Scientist: The target is the HD domain of the symmetrical bis(5'-nucleosyl)-tetraphosphatase from Halalkalibacterium halodurans.

Target sequence: RYQHTIGVMETAIDLAKLYGADQQKAELAAIFHDYAKFRDKNEMRTLIREKLSQQDILFYGDELLHAPCGAYYVREEVGIEDEDVLQAIRFHTTGRPNMSLLEKIIFLADYIEPN

Starting minibinder: LSSAELQGFINQKRDLHAVVSGMLIDLVNQLHAVDALPDSAISERERARQEKEILDELFRVADGFIAGDERIERAKRRVAQ

Predicted structure:
Amino acid sequence: RYQHTIGVMETAIDLAKLYGADQQKAELAAIFHDYAKFRDKNEMRTLIREKLSQQDILFYGDELLHAPCGAYYVREEVGIEDEDVLQAIRFHTTGRPNMSLLEKIIFLADYIEPN
Amino acid sequence: LSSAELQGFINQKRDLHAVVSGMLIDLVNQLHAVDALPDSAISERERARQEKEILDELFRVADGFIAGDERIERAKRRVAQ
């Protein structure tokens, strides 16, 4: 995870430079994109059912829980309130219709990074 | 929308995601291959040009991923009427 997170961060910064997105936001979203990766699965399922709008995530198995839950935890536990950053974390596994440039960057950086 | 139809649309979304993931992985492999070429085999300018071309395609594929989800949402709205 540590090497993966660094690889995503480096890739996201490079893409932000190349395509004209906010590099600091790209760095921040990359650092925290997997924040909830190893959080308790039952806790995450409860969070989605009770507080989050992305209920369909519950049907795709446990590998997709951490993106929407991570955005919530990063806001609540780390104190990051920048919506561009939080949305990039929230949708980094599945994507969504009409992704911002930052959202596309984090989504793709996760595929591109070599680790 | 019956239970079977809803499950069919959920499975279609999963299958579309798998197709898009395969396209992305293929392009990422191409990107890594260009990156791995030694400087004796490719100039820095030509490497950057090829990498940019592949990255532009990656962004275009990512945009196409969204279209599949919209088809599912249209089907849901049609049944709700």

Colleague: All structures and binding outcomes here are computed, not measured.

Scientist: What does the first step, L58W in the binder, do?

Colleague: Predicted affinity decreases sharply. Leu58, on the binder's second helix, rests against target Leu108 and Ile112. With tryptophan, the binder cannot be placed reliably, which suggests the ring is too bulky for that spot.

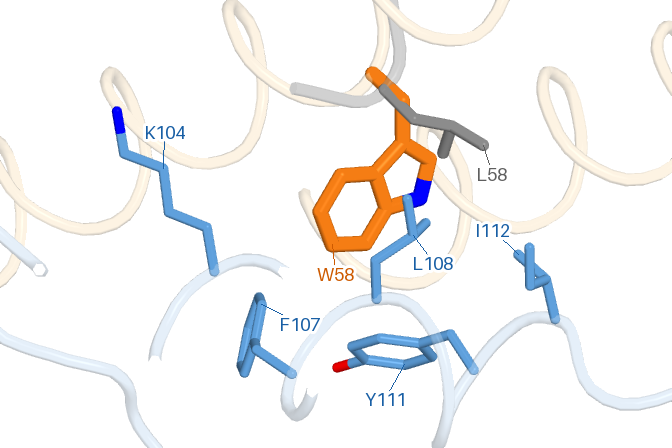
L58W near target Leu108 and Ile112, with the old side chain gray, the new one orange and target residues blue. Only one of the repeated predictions is pictured each time, with dashes for its possible hydrogen bonds; the description keeps to bonds found in a majority of the models.

Scientist: What about I10A, V28A, H32N and K52R together?

Colleague: That scores below the start. Originally, binder Ile10 grazes target Phe59, Val28 meets target Tyr111 and Ile112, His32 hydrogen-bonds to the target's Ile112 backbone, and Lys52 lies against target Leu18 and Tyr19. The new arrangement is uncertain, so no single substitution can be blamed.

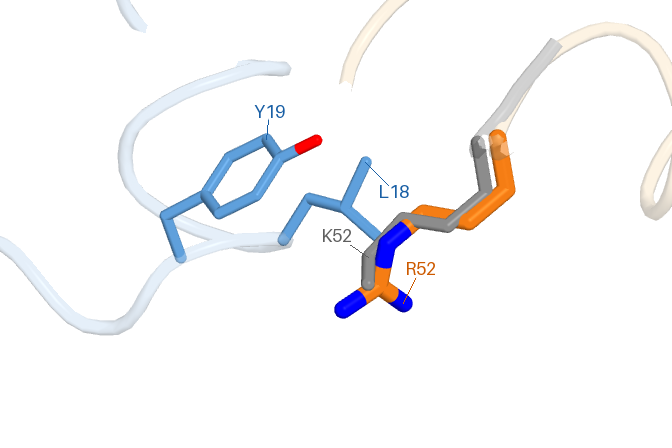
K52R beside target Leu18 and Tyr19.

Scientist: And K13F, D56W and L58Y?

Colleague: They underperform badly in silico, leaving no dependable model of the complex. Binder Lys13 normally touches target Tyr60, and binder Asp56 hydrogen-bonds to target Tyr19. Another large ring at position 58 may contribute.

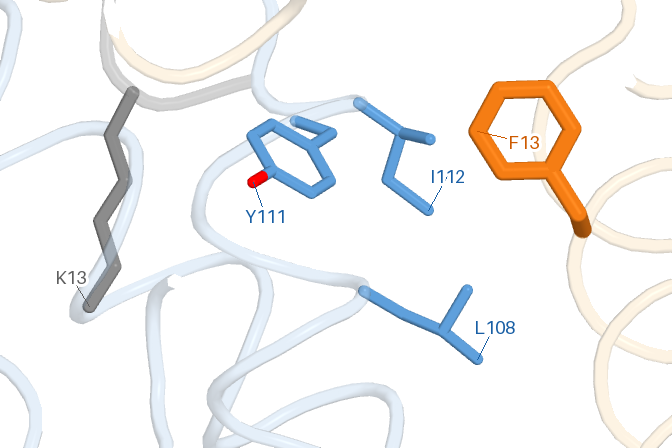
K13F, with the old binder overlaid on the new pose, and target Leu108, Tyr111 and Ile112.

Scientist: How do I10W, D63E and I66R fare?

Colleague: Far below the start, with the binding geometry unresolved. Besides enlarging position 10, they alter binder Asp63, which forms a salt bridge with target Lys104, and Ile66, which sits against target Arg96 and Pro97. A positive charge near Arg96 could be unfavorable.

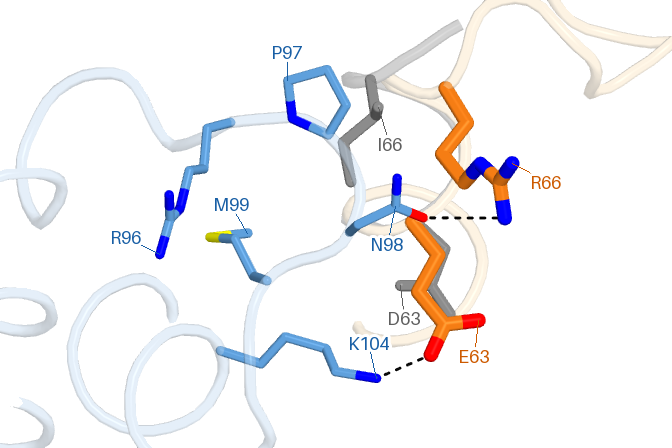
I66R and D63E with target Arg96, Pro97 and Lys104.

Scientist: Next come K13N, L31V, D56Y and F59W.

Colleague: This variant is predicted to bind much more weakly. Binder Phe59 nestles among target Tyr19, Lys104, Ile105 and Leu108, while binder Leu31 covers target Ile112. Tryptophan might crowd that cluster, and Asp56's hydrogen-bonding side chain is replaced too, but the new contacts cannot be trusted.

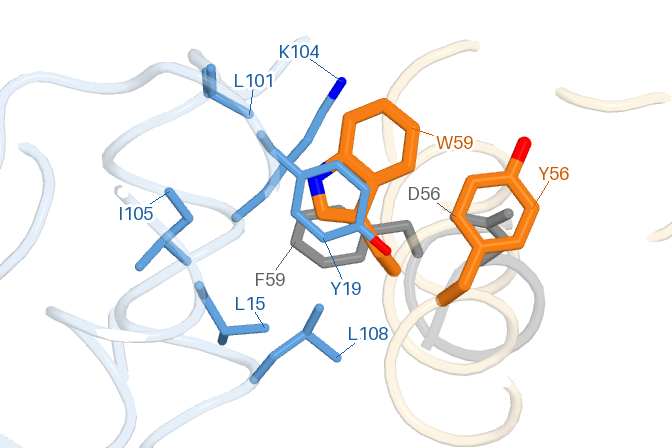
F59W and D56Y with target Tyr19, Lys104, Ile105 and Leu108.

Scientist: What does S21F do alone?

Colleague: It scores about level, so the start remains the working design. Ser21, on the binder's first helix, hydrogen-bonds to target Tyr111, and phenylalanine leans against that tyrosine instead. Nonpolar contact may offset the lost bond, though contacts elsewhere also shift.

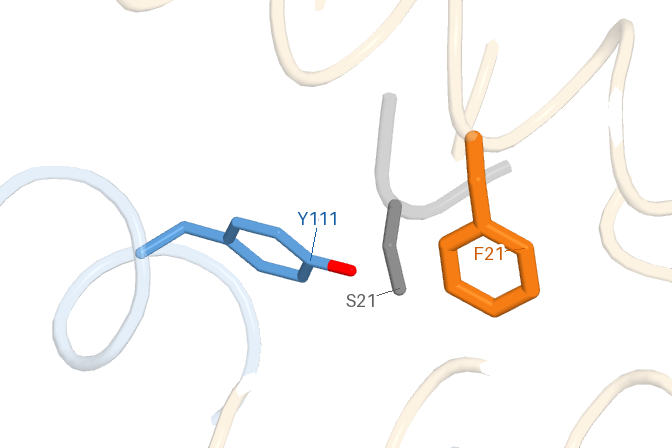
S21F beside target Tyr111.

Scientist: What happens with I10A, H17M and F65Y?

Colleague: Predicted affinity increases greatly, and all three enter the working design. Binder Ile10 and His17 only brush the target, whereas Ala10 fits against target Phe59 and Tyr60, and Met17 reaches target Thr94. Binder Phe65 touches target Thr94 and Gly95; Tyr65 meets target Thr94 and Phe107 and adds a hydrogen bond to the Thr94 backbone. Binder Lys13 now bonds to that backbone too. The small alanine may let the helix settle closer, but the credit is shared.

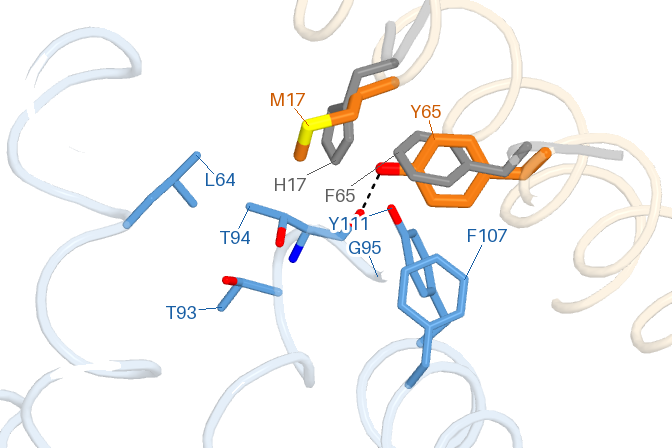
F65Y and H17M with target Thr94, Gly95, Phe107 and Tyr111.

Scientist: From there, what about L6F, L24G, A62V and E73Y?

Colleague: The result falls far below the working design. Binder Leu24 lies against target Phe107, Leu108 and Tyr111, while glycine scarcely reaches Tyr111 and tends to destabilize helices. Binder Phe6 also lacks leucine's contact with target Asp56. These losses may outweigh Val62 reaching target Phe107 and Tyr73 hydrogen-bonding to target Thr94 and Gly95.

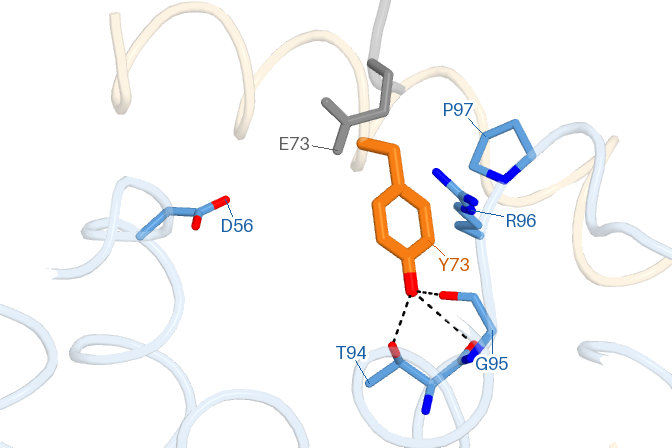
E73Y with target Thr94, Gly95, Arg96 and Pro97.

Scientist: And S21I, L58V and Y65T?

Colleague: Binding is predicted to be far weaker, with no clear placement. The binder gives up the side chains that hydrogen-bond to target Tyr111 and Thr94, and the shorter valine may fall short of target Leu108 and Ile112.

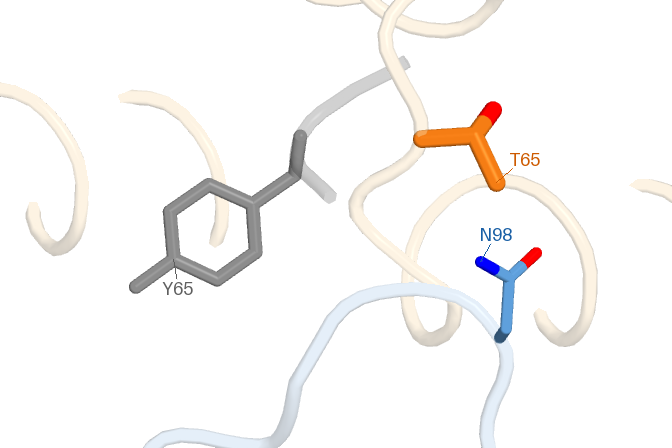
Y65T, with the old binder overlaid on the new pose, and target Asn98.

Scientist: How about L24V, F59I, E70R and E73W?

Colleague: That step strongly underperforms in silico. Binder Val24 keeps target Tyr111 but loses Phe107 and Leu108, and binder Ile59 keeps target Tyr19 and Leu108 but loses Lys104 and Ile105. Both replaced glutamates touch target Pro97; Arg70 instead hydrogen-bonds to target Asn98, and Trp73 finds no lasting partner. Thinner hydrophobic packing is a likely cause.

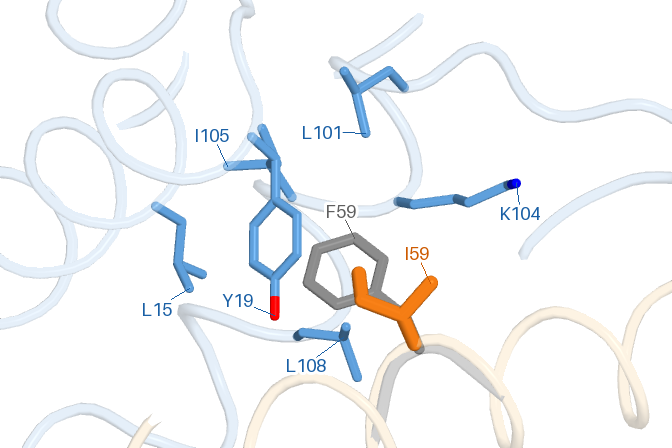
F59I among target Tyr19, Lys104, Ile105 and Leu108.

Scientist: What do A10L, L24F and D56F give?

Colleague: A large decrease in predicted affinity, and an unreliable structure. Bigger side chains may not fit where binder Ala10 meets target Phe59 and Tyr60, or where Leu24 meets the target's Phe107 helix. Phenylalanine also cannot reproduce binder Asp56's side-chain bond to target Tyr19.

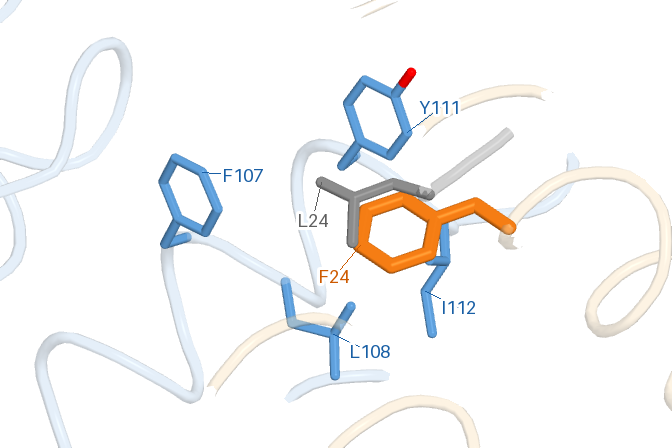
L24F with target Phe107, Leu108 and Tyr111.

Scientist: And R14L by itself?

Colleague: It is predicted to bind more tightly and joins the working design. Binder Arg14 hydrogen-bonds to the backbone of target Phe59, whereas leucine lies against target Tyr60, and binder Met17 gains contact with target Leu64. This loop seems to reward nonpolar coverage more than that hydrogen bond.

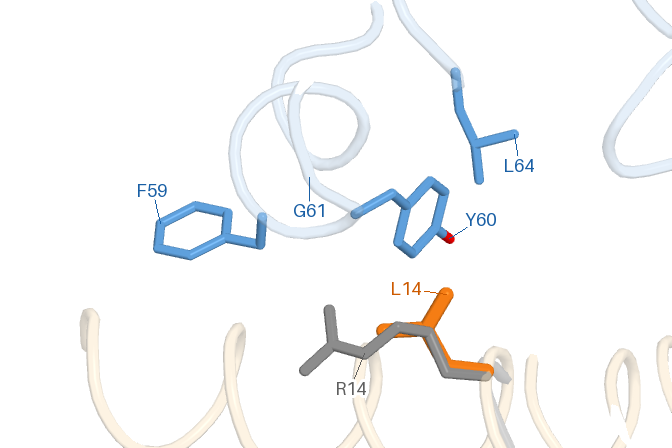
R14L with target Phe59, Tyr60 and Leu64.

Scientist: What about K13V, next door?

Colleague: Predicted affinity is essentially unchanged, so the working design keeps Lys13. Valine still touches target Tyr60 and Thr94, but binder positions 13 and 65 both lose their bonds to the Thr94 backbone. New contacts from binder Leu6 and Phe9 to target Asp56 may compensate.

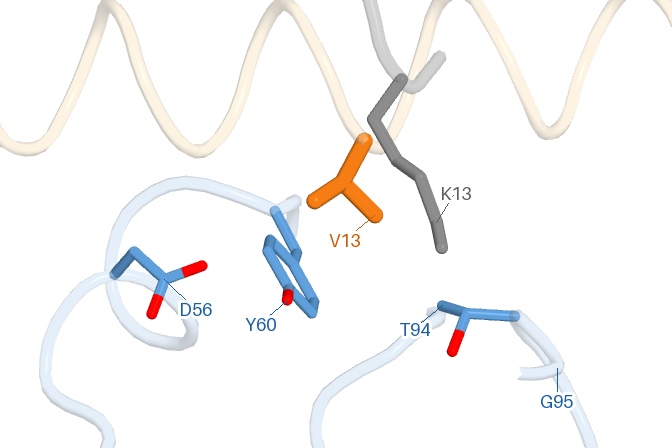
K13V with target Asp56, Tyr60 and Thr94.

Scientist: And K13V combined with K52R and L58M?

Colleague: That scores on a par with the working design, which stays as it is. Val13 again lacks lysine's backbone bond, while binder Arg52 adds a hydrogen bond to target Tyr19 and contact with Leu18. Binder Met58 meets target Leu108 and Ile112 as leucine does, so a flexible chain of similar size appears tolerated.

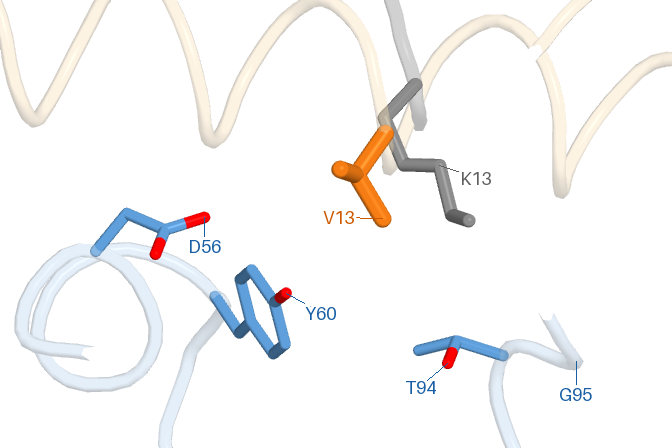
K13V near target Tyr60, Thr94 and Gly95.

Scientist: How do L31W, L37D and I66W compare?

Colleague: They score far lower, and the binder's position becomes doubtful. Its Leu31 touches target Ile112, and its Ile66 fits among target Pro97, Met99 and Lys104, so tryptophan could overfill either site. Leu37, in a binder loop, has no consistent target partner, so contacts cannot explain its role.

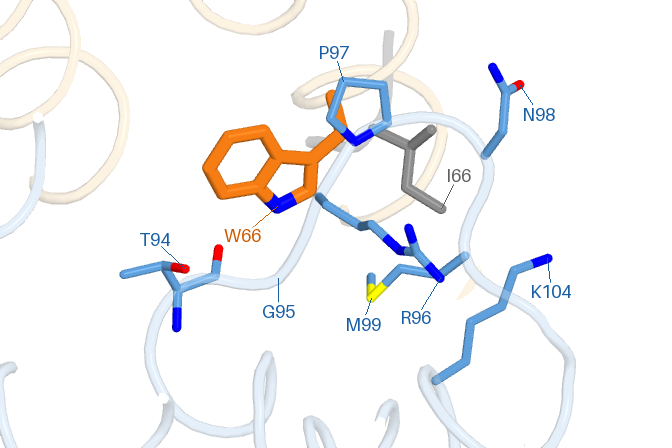
I66W with target Pro97, Met99 and Lys104.

Scientist: What about K13V, V28A, K52R and D69L?

Colleague: This set outperforms the working design in silico, and all four are kept. Binder Asp69 touches target Arg96 and Pro97; leucine covers both plus Gly95. Arg52 adds its hydrogen bond to target Tyr19. Val13 retains only target Tyr60, and Ala28 only target Ile112. Binder Glu73 also no longer sits near the like-charged target Asp56. Since K13V and K52R appear earlier without a gain, D69L is a plausible contributor, but no variant isolates it.

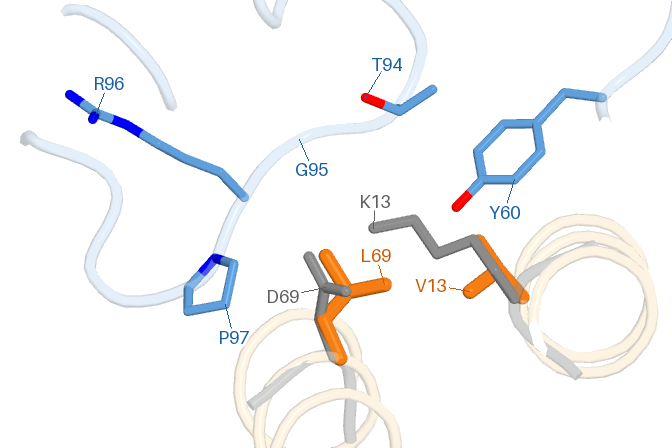
D69L and K13V with target Tyr60, Gly95, Arg96 and Pro97.

Scientist: Which design ranks highest overall?

Colleague: That one, which scores far above the start and carries I10A, K13V, R14L, H17M, V28A, K52R, F65Y and D69L.

Final sequence: LSSAELQGFANQVLDLMAVVSGMLIDLANQLHAVDALPDSAISERERARQEREILDELFRVADGYIAGLERIERAKRRVAQ

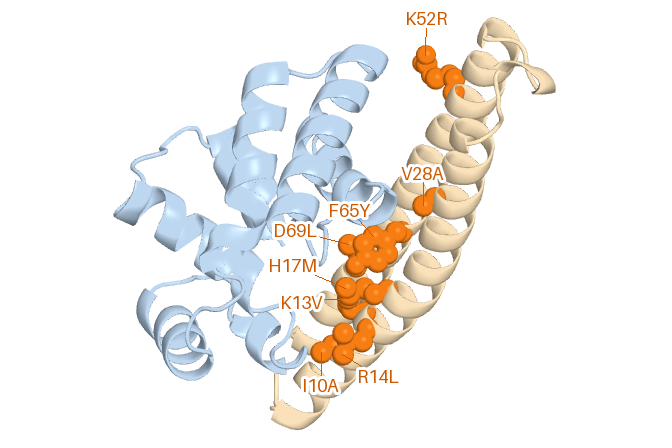
The final complex, with the target pale blue, the binder pale orange and side chains that differ from the start as orange spheres.

Scientist: So what does this target want from a binder?

Colleague: The predictions favor a closely fitted hydrophobic center, with binder Leu24, Leu58 and Phe59 against the target helix running through Lys104, Leu108 and Ile112. Over the target's Phe59, Tyr60 and Leu64, they favor a small residue at binder position 10 and nonpolar chains at 14 and 17, with Leu14 the one gain shown in isolation. Binder Tyr65, Ile66 and Leu69 suit the target loop from Thr94 to Met99.

The favored designs also keep polar links: binder Asp56 to target Tyr19, Asp63 to target Lys104, and His32 to the target's Ile112 backbone. His32 may matter, because the three substitutions accompanying H32N all appear in the best design. Binder positions 13 and 21 look more tolerant.

The predictions disfavor tryptophan at 58. Less certainly, since these changes come in groups, they disfavor shrinking or enlarging binder Leu24 and Phe59, aromatic rings at 56, and arginine or tryptophan at 66.